A nanobody against the chitobiose-specific EIIA component

The target was the N,N'-diacetylchitobiose-specific EIIA component of the Escherichia coli PTS system: MMDLDNIPDTQTEAEELEEVVMGLIINSGQARSLAYAALKQAKQGDFAAAKAMMDQSRMALNEAHLVQTKLIEGDAGEGKMKVSLVLVHAQDHLMTSMLARELITELIELHEKLKA

The starting nanobody was: QLQLQESGPGLVKPSETLSLTCTVSGGSVKRPRYSWGWIRQPPGKGLEWIGDISYFRWRNYNPSLENRVTISVDTSKNQFSLKLSSVTAADTAVYYCARWKHLTAETKELDVRGQGTLVTVSS

Co-folded model of the target and the binder:
């Protein structure tokens, strides 16, 4: 009466989810750090460098948002996906990094106006 | 099993651009926790990291090479590539494509490497 499955499908799916979640957390941190570095460049007067860095941060966060959207679509509103603390943590990192980038964009624009 | 296979010309003339492609089989380049890139080993020397690109398009290049290196990904072909411009004899090496697994925002480990391809820079 041993298990009928020699393939640990459930464990494999959990491992794939964990990799996606960790990827989201890692990318969000990198994008947020780059946005702060861009603000530093703007404070030093290099607005071209700041804007290029902010574009890279935006693109990375957009890609992360697409990954999150695919997770939501996979659930299809049926509630089949278990909510985990790691998944919630990834969402917090993504949303707070997106907000930070949006606020930094406004701060860069303010610094540019003050230097003009 | 994931496999990485380098392809491209084995001989490149000085001042030209070295161009290599890595074909990924047994898995996808679209993996959020992984980066894809290149290392090389010049004759009689140790391994030198060239650079890598993440799923989220983060590009990290060796500072000594960064003004000559471009790494890109073609998700439709499940490939990634290296372009190294303005080559000299010092760029003669065995080139490996590779995959890194990200552990934190600041750390990653090499977990898969191709078999390598010799590129010689010579007239």
């Amino acid at each position: 009466m041993m298990d009928l499955d020699n393939i640990p499908d459930t464990q494999t799916e959990a491992e794939e989810l964990e990799e996606v979640v960790m990827g989201l957390i890692i990318n969000s941190g990198q994008a947020r750090s780059l946005a702060y570095a861009a603000l530093k460049q703007a404070k030093q007067g290099d607005f071209a460098a700041a804007k290029a860095m902010m574009d890279q941060s935006r693109m990375a966060l957009n890609e992360a948002h697409l990954v999150q959207t695919k997770l939501i679509e996979g659930d299809a509103g049926e509630g089949k996906m278990k909510v985990s603390l790691v998944l919630v943590h990834a969402q917090d990192h993504l949303m707070t990094s997106m907000l930070a980038r949006e606020l930094i964009t406004e701060l860069i624009e303010l610094h540019e106006k003050l230097k003009a | 099993q994931l496999q990485l296979q380098e392809s491209g010309p084995g001989l490149v003339k000085p001042s030209e651009t070295l161009s290599l492609t890595c074909t990924v089989s047994g898995g996808s380049v679209k993996r959020p926790r992984y980066s894809w890139g290149w290392i090389r080993q010049p004759p009689g020397k140790g391994l030198e990291w060239i650079g890598d690109i993440s799923y989220f398009r983060w590009r990290n290049y060796n500072p000594s090479l960064e003004n000559r290196v471009t790494i890109s990904v073609d998700t439709s072909k499940n490939q990634f590539s290296l372009k190294l411009s303005s080559v000299t004899a010092a760029d003669t090496a065995v080139y490996y494509c590779a995959r890194w697994k990200h552990l934190t925002a600041e750390t990653k480990e090499l977990d898969v490497r191709g078999q390598g391809t010799l590129v010689t820079v010579s007239s």

The site was mostly helical. On the target, hydrophobic residues such as M22, I26 and L34 lay among polar Q30 and Q56 and acidic E19 and E63, with D9 on a loop.

Every structure and outcome here came from computation, and none from measurement. Each mutant was compared with the template, meaning the best design so far. Numbering ran sequentially along each chain, with no antibody scheme, and all swaps were in the binder.

We began with T104S, which removed a methyl group in CDR3. The starting nanobody had no reliable placement on the target, so its residues had no contacts to assign. The mutant came out about level in the prediction, and its placement stayed uncertain.

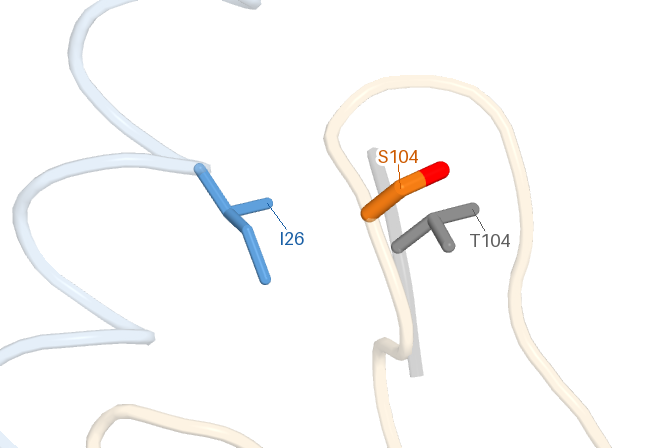
T104S is shown near target I26, with the old side chain gray, the new one orange and the target blue. These views use one predicted model apiece and draw its polar contacts as dashes; some don't hold up in repeat predictions, and the text doesn't count them.

W100G took a whole aromatic side chain out of CDR3. This mutant fared as poorly as the template, again without a settled position.

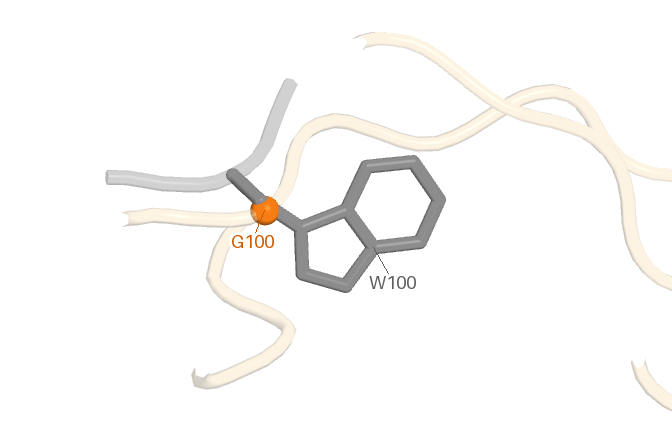
W100G is shown with no target residue close enough to draw.

Next, R57S removed a charge from CDR2 while A105Y added a ring to CDR3. The prediction remained just as poor, and offered no contacts to interpret.

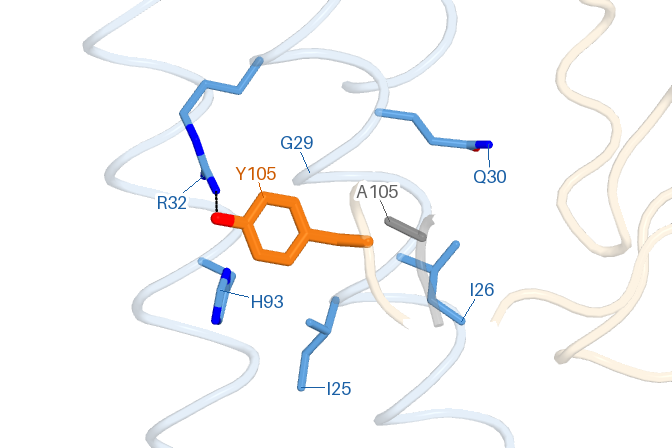
A105Y is shown with target I26, G29, Q30 and R32.

R57S was also tried alone. It finished roughly even with the template, so shortening this arginine was not enough to seat the binder.

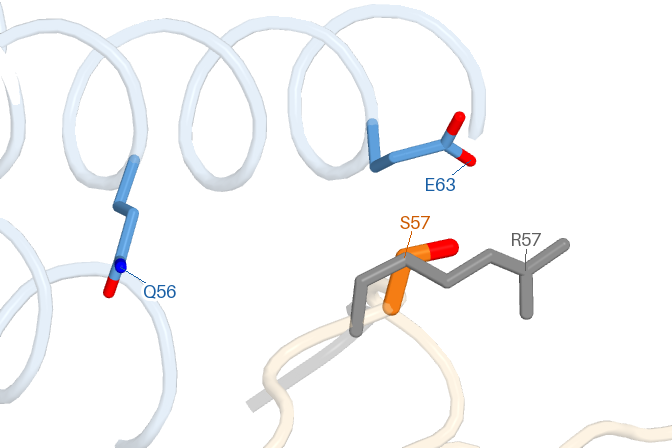
R57S appears beside target Q56 and E63.

In CDR1, R33K exchanged one positive side chain for another. The result was equally poor, with the docking still unresolved.

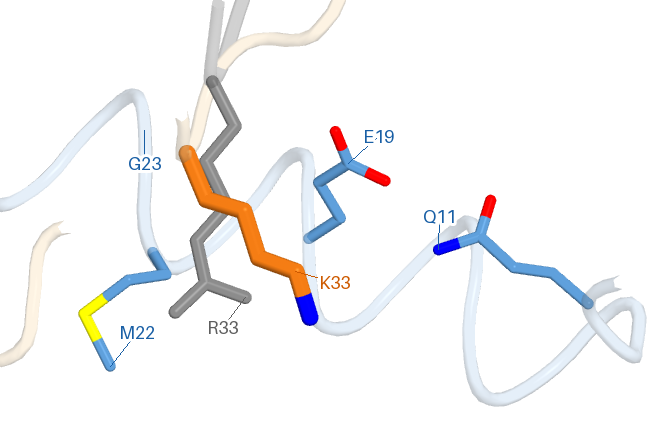
R33K is shown with target Q11, E19, M22 and G23.

R31H and R33V together replaced both CDR1 arginines with shorter residues. They too left the design no further ahead and no more firmly placed.

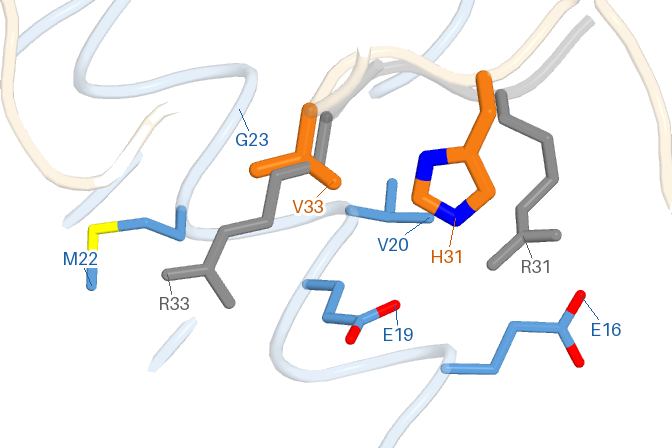
R31H and R33V appear with target E16, E19, V20 and M22.

W58F put a smaller aromatic side chain into CDR2, where the tryptophan had no defined partners. This mutant came out far ahead in the prediction and became the template. The binder now had a credible position, with F58 resting against target Q30, A31, L34, Q56 and A60. A compact, nonpolar ring probably suited the patch formed by those alanines and the leucine.

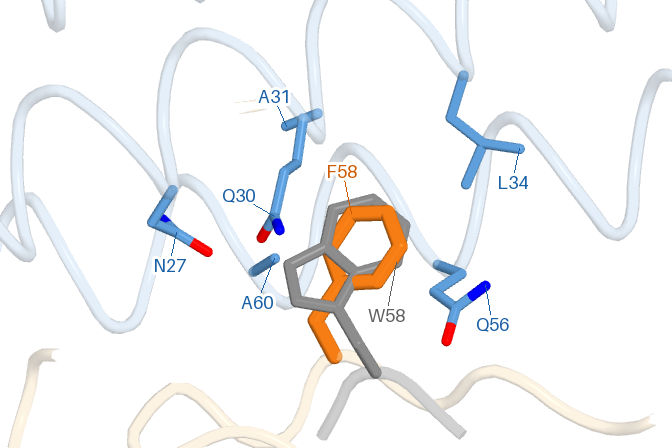
W58F is shown among target Q30, A31, L34, Q56 and A60.

Then came R33L in CDR1 with Y55F in CDR2. R33 had lain against target E19 and M22, while Y55 only grazed V67. The pair came out ahead and was carried forward. L33 kept both neighbours and made a backbone hydrogen bond to E19, F55 still just brushed V67, and binder R99 gained a salt bridge to target D9. Leucine may have suited the methionine, but neither swap could take the credit alone.

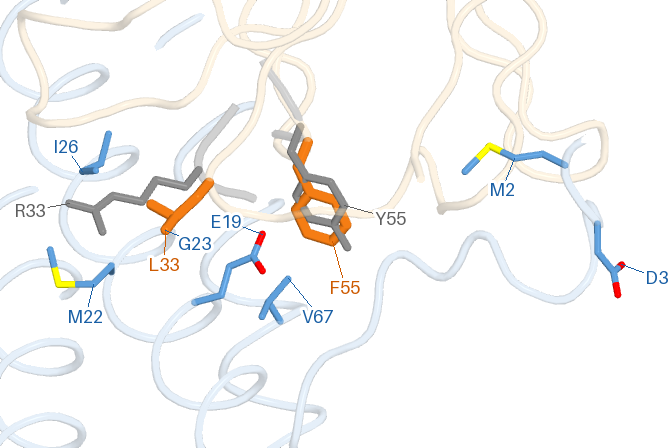
R33L and Y55F appear with target E19, M22, I26 and V67.

T104S was repeated on this template, where the threonine lightly touched target I26. The prediction hardly moved. Serine kept that touch, while binder R31 and R99 lost their salt bridges to target D9 and CDR1 gained contacts with target N6. Those loop contacts seemed interchangeable.

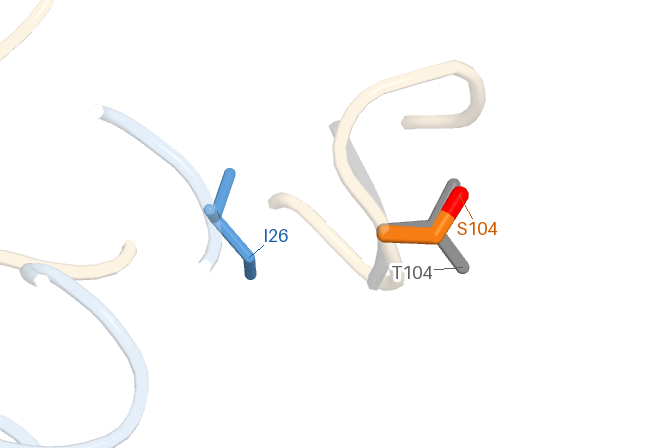
T104S is shown beside target I26.

V29I in CDR1 and N60D in CDR2 changed two residues with no consistent target contact. The mutant ran about level with the template. Neither new side chain engaged the target, which probably explained the indifference despite some shifted contacts elsewhere.

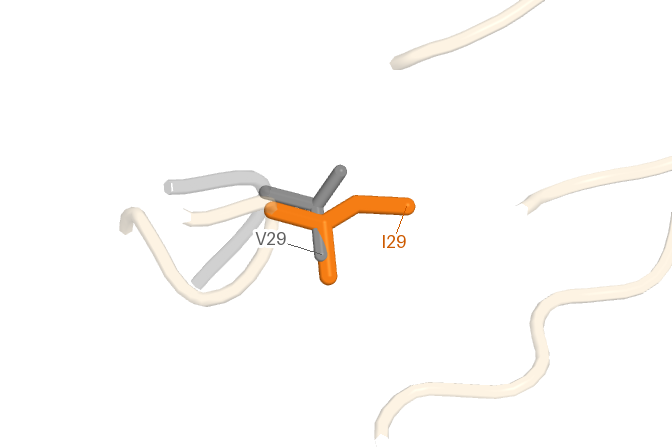
V29I appears with no target residue near enough to draw.

F58W returned tryptophan to the spot where phenylalanine touched target Q30, A31, L34, Q56 and A60. It came out about even, and F58 stayed. Tryptophan covered the same patch and hydrogen-bonded to target N27 and Q30, while binder R59 and H102 lost their hydrogen bonds. So the larger ring could fit, and phenylalanine's earlier advantage apparently depended on the background, which had since changed at positions 33 and 55.

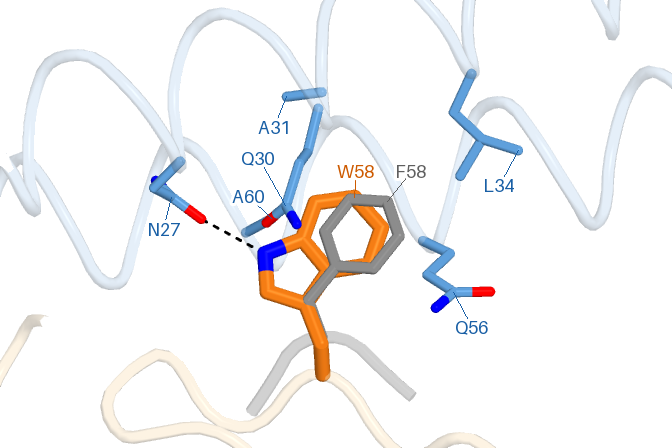
F58W is shown among target N27, Q30, A31, L34, Q56 and A60.

L33K put a positive charge where leucine lay against target E19 and M22, with its backbone bonded to E19. The mutant fell far behind in the prediction. Yet lysine kept those contacts and added a salt bridge to target E18. Elsewhere, binder F58 lost target A31 and A60, and R99 lost D9, although similar losses had been tolerated before. The contacts did not explain so large a drop; perhaps charge was costly beside M22.

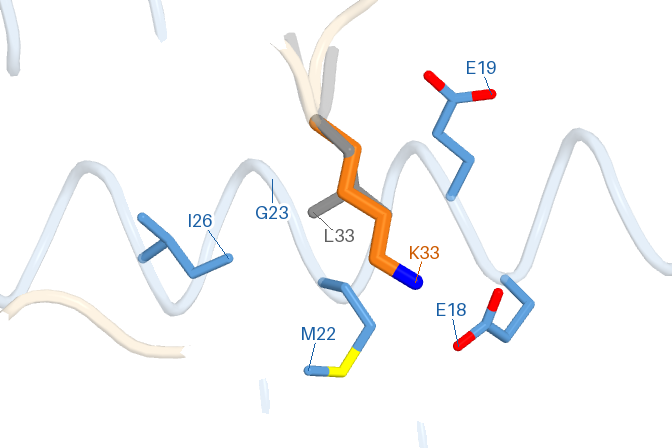
L33K appears with target E18, E19, M22 and I26.

In CDR3, H102K replaced a histidine that leaned on target I26 and hydrogen-bonded to Q30. This one came out behind. Lysine preserved both interactions, but binder L33 lost its backbone bond to target E19, and both salt bridges to D9 disappeared, despite gains elsewhere. A long, charged side chain may have sat poorly against the isoleucine or shifted the binder.

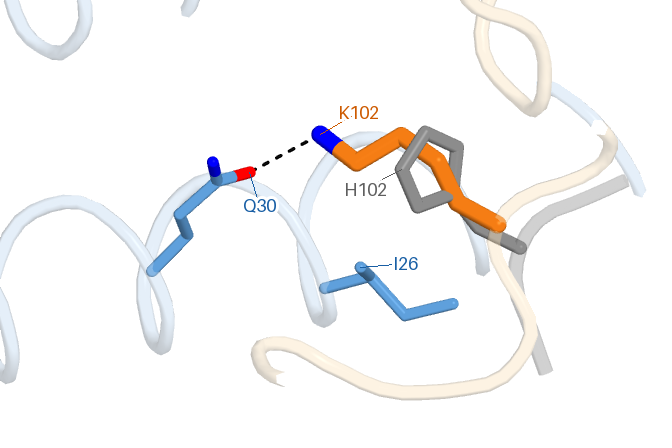
H102K is shown with target I26 and Q30.

A105H enlarged a CDR3 alanine that sat against target G29 and Q30. The outcome was a near tie. Histidine reached target I26 as well, suggesting that there was room here but little reward for filling it.

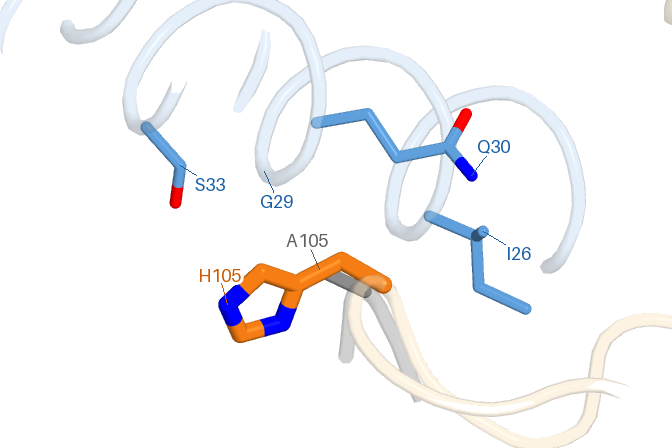
A105H appears with target I26, G29, Q30 and S33.

A105S added just a hydroxyl to that same alanine beside target G29 and Q30. The prediction was essentially unchanged. Serine also touched I26, so the position seemed tolerant of both size and polarity.

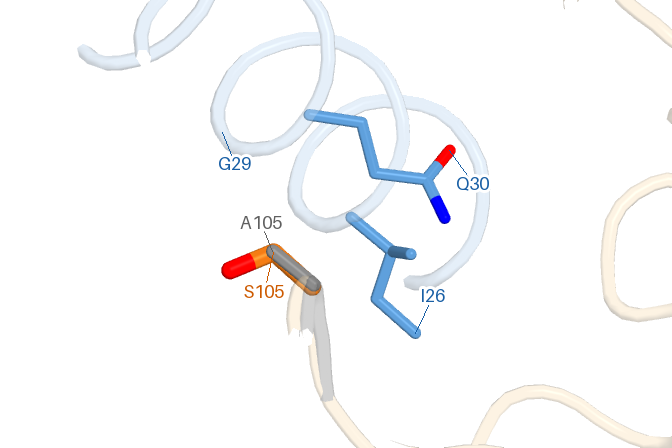
A105S is shown with target I26, G29 and Q30.

Back in CDR2, R57K replaced an arginine that only skimmed target Q56. The mutant edged slightly ahead and became the template. Lysine lay along target E63 and formed a salt bridge with it. Since the charge was the same, the small gain probably came from placing it better.

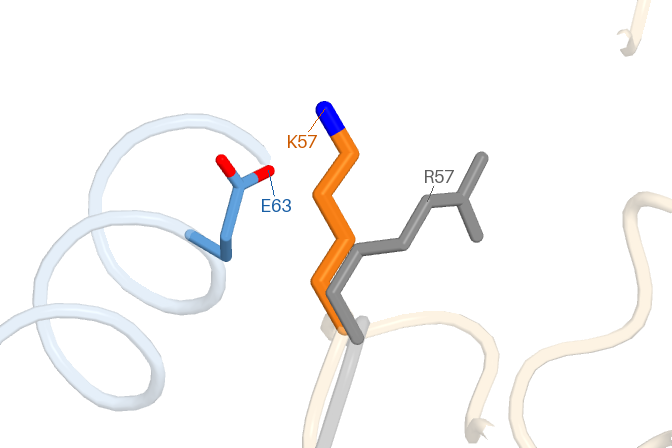
R57K appears beside target E63.

H102L put a nonpolar side chain where histidine touched target I26 and bonded to Q30. It finished about level, so H102 remained. Leucine kept the I26 contact but lost the hydrogen bond, and binder R31 lost its bridge to target D9. Set beside the lysine result, this suggested that an uncharged contact with I26 mattered more than the bond to Q30.

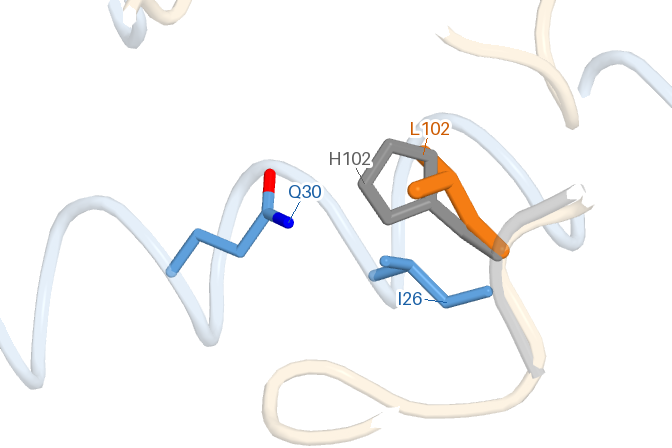
H102L is shown with target I26 and Q30.

The best design overall carried R33L, Y55F, R57K and W58F: QLQLQESGPGLVKPSETLSLTCTVSGGSVKRPLYSWGWIRQPPGKGLEWIGDISFFKFRNYNPSLENRVTISVDTSKNQFSLKLSSVTAADTAVYYCARWKHLTAETKELDVRGQGTLVTVSS

It came out far ahead of the start in the prediction, with a moderately confident modelled interface.

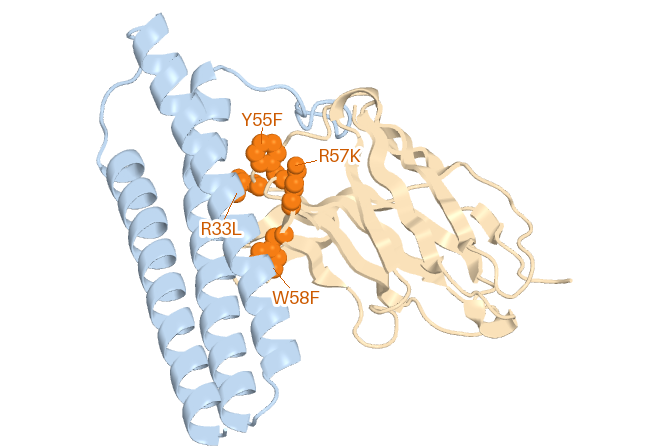
The final complex is shown with the target pale blue, the binder pale orange and the side chains changed from the start as orange spheres.

So what did this target want? The predictions favored an aromatic CDR2 lying across the helices. Binder F56, which was never varied, covered target G23, L24, N27, E63, A64 and V67, while F58 met Q30, L34, Q56 and A60. Phenylalanine was the safer choice at 58, since tryptophan matched it only in a later background. Between those rings, a lysine at 57 reaching target E63 was slightly preferred.

In the other loops, the predictions favored leucine at 33 against target E19 and M22, and histidine or leucine at 102 against I26. Binder R31 and P32 added contacts around target E19, and positions 104 and 105 were forgiving. The swaps to avoid were lysine at 102 and, above all, lysine at 33, where even a new salt bridge came with much weaker predicted binding.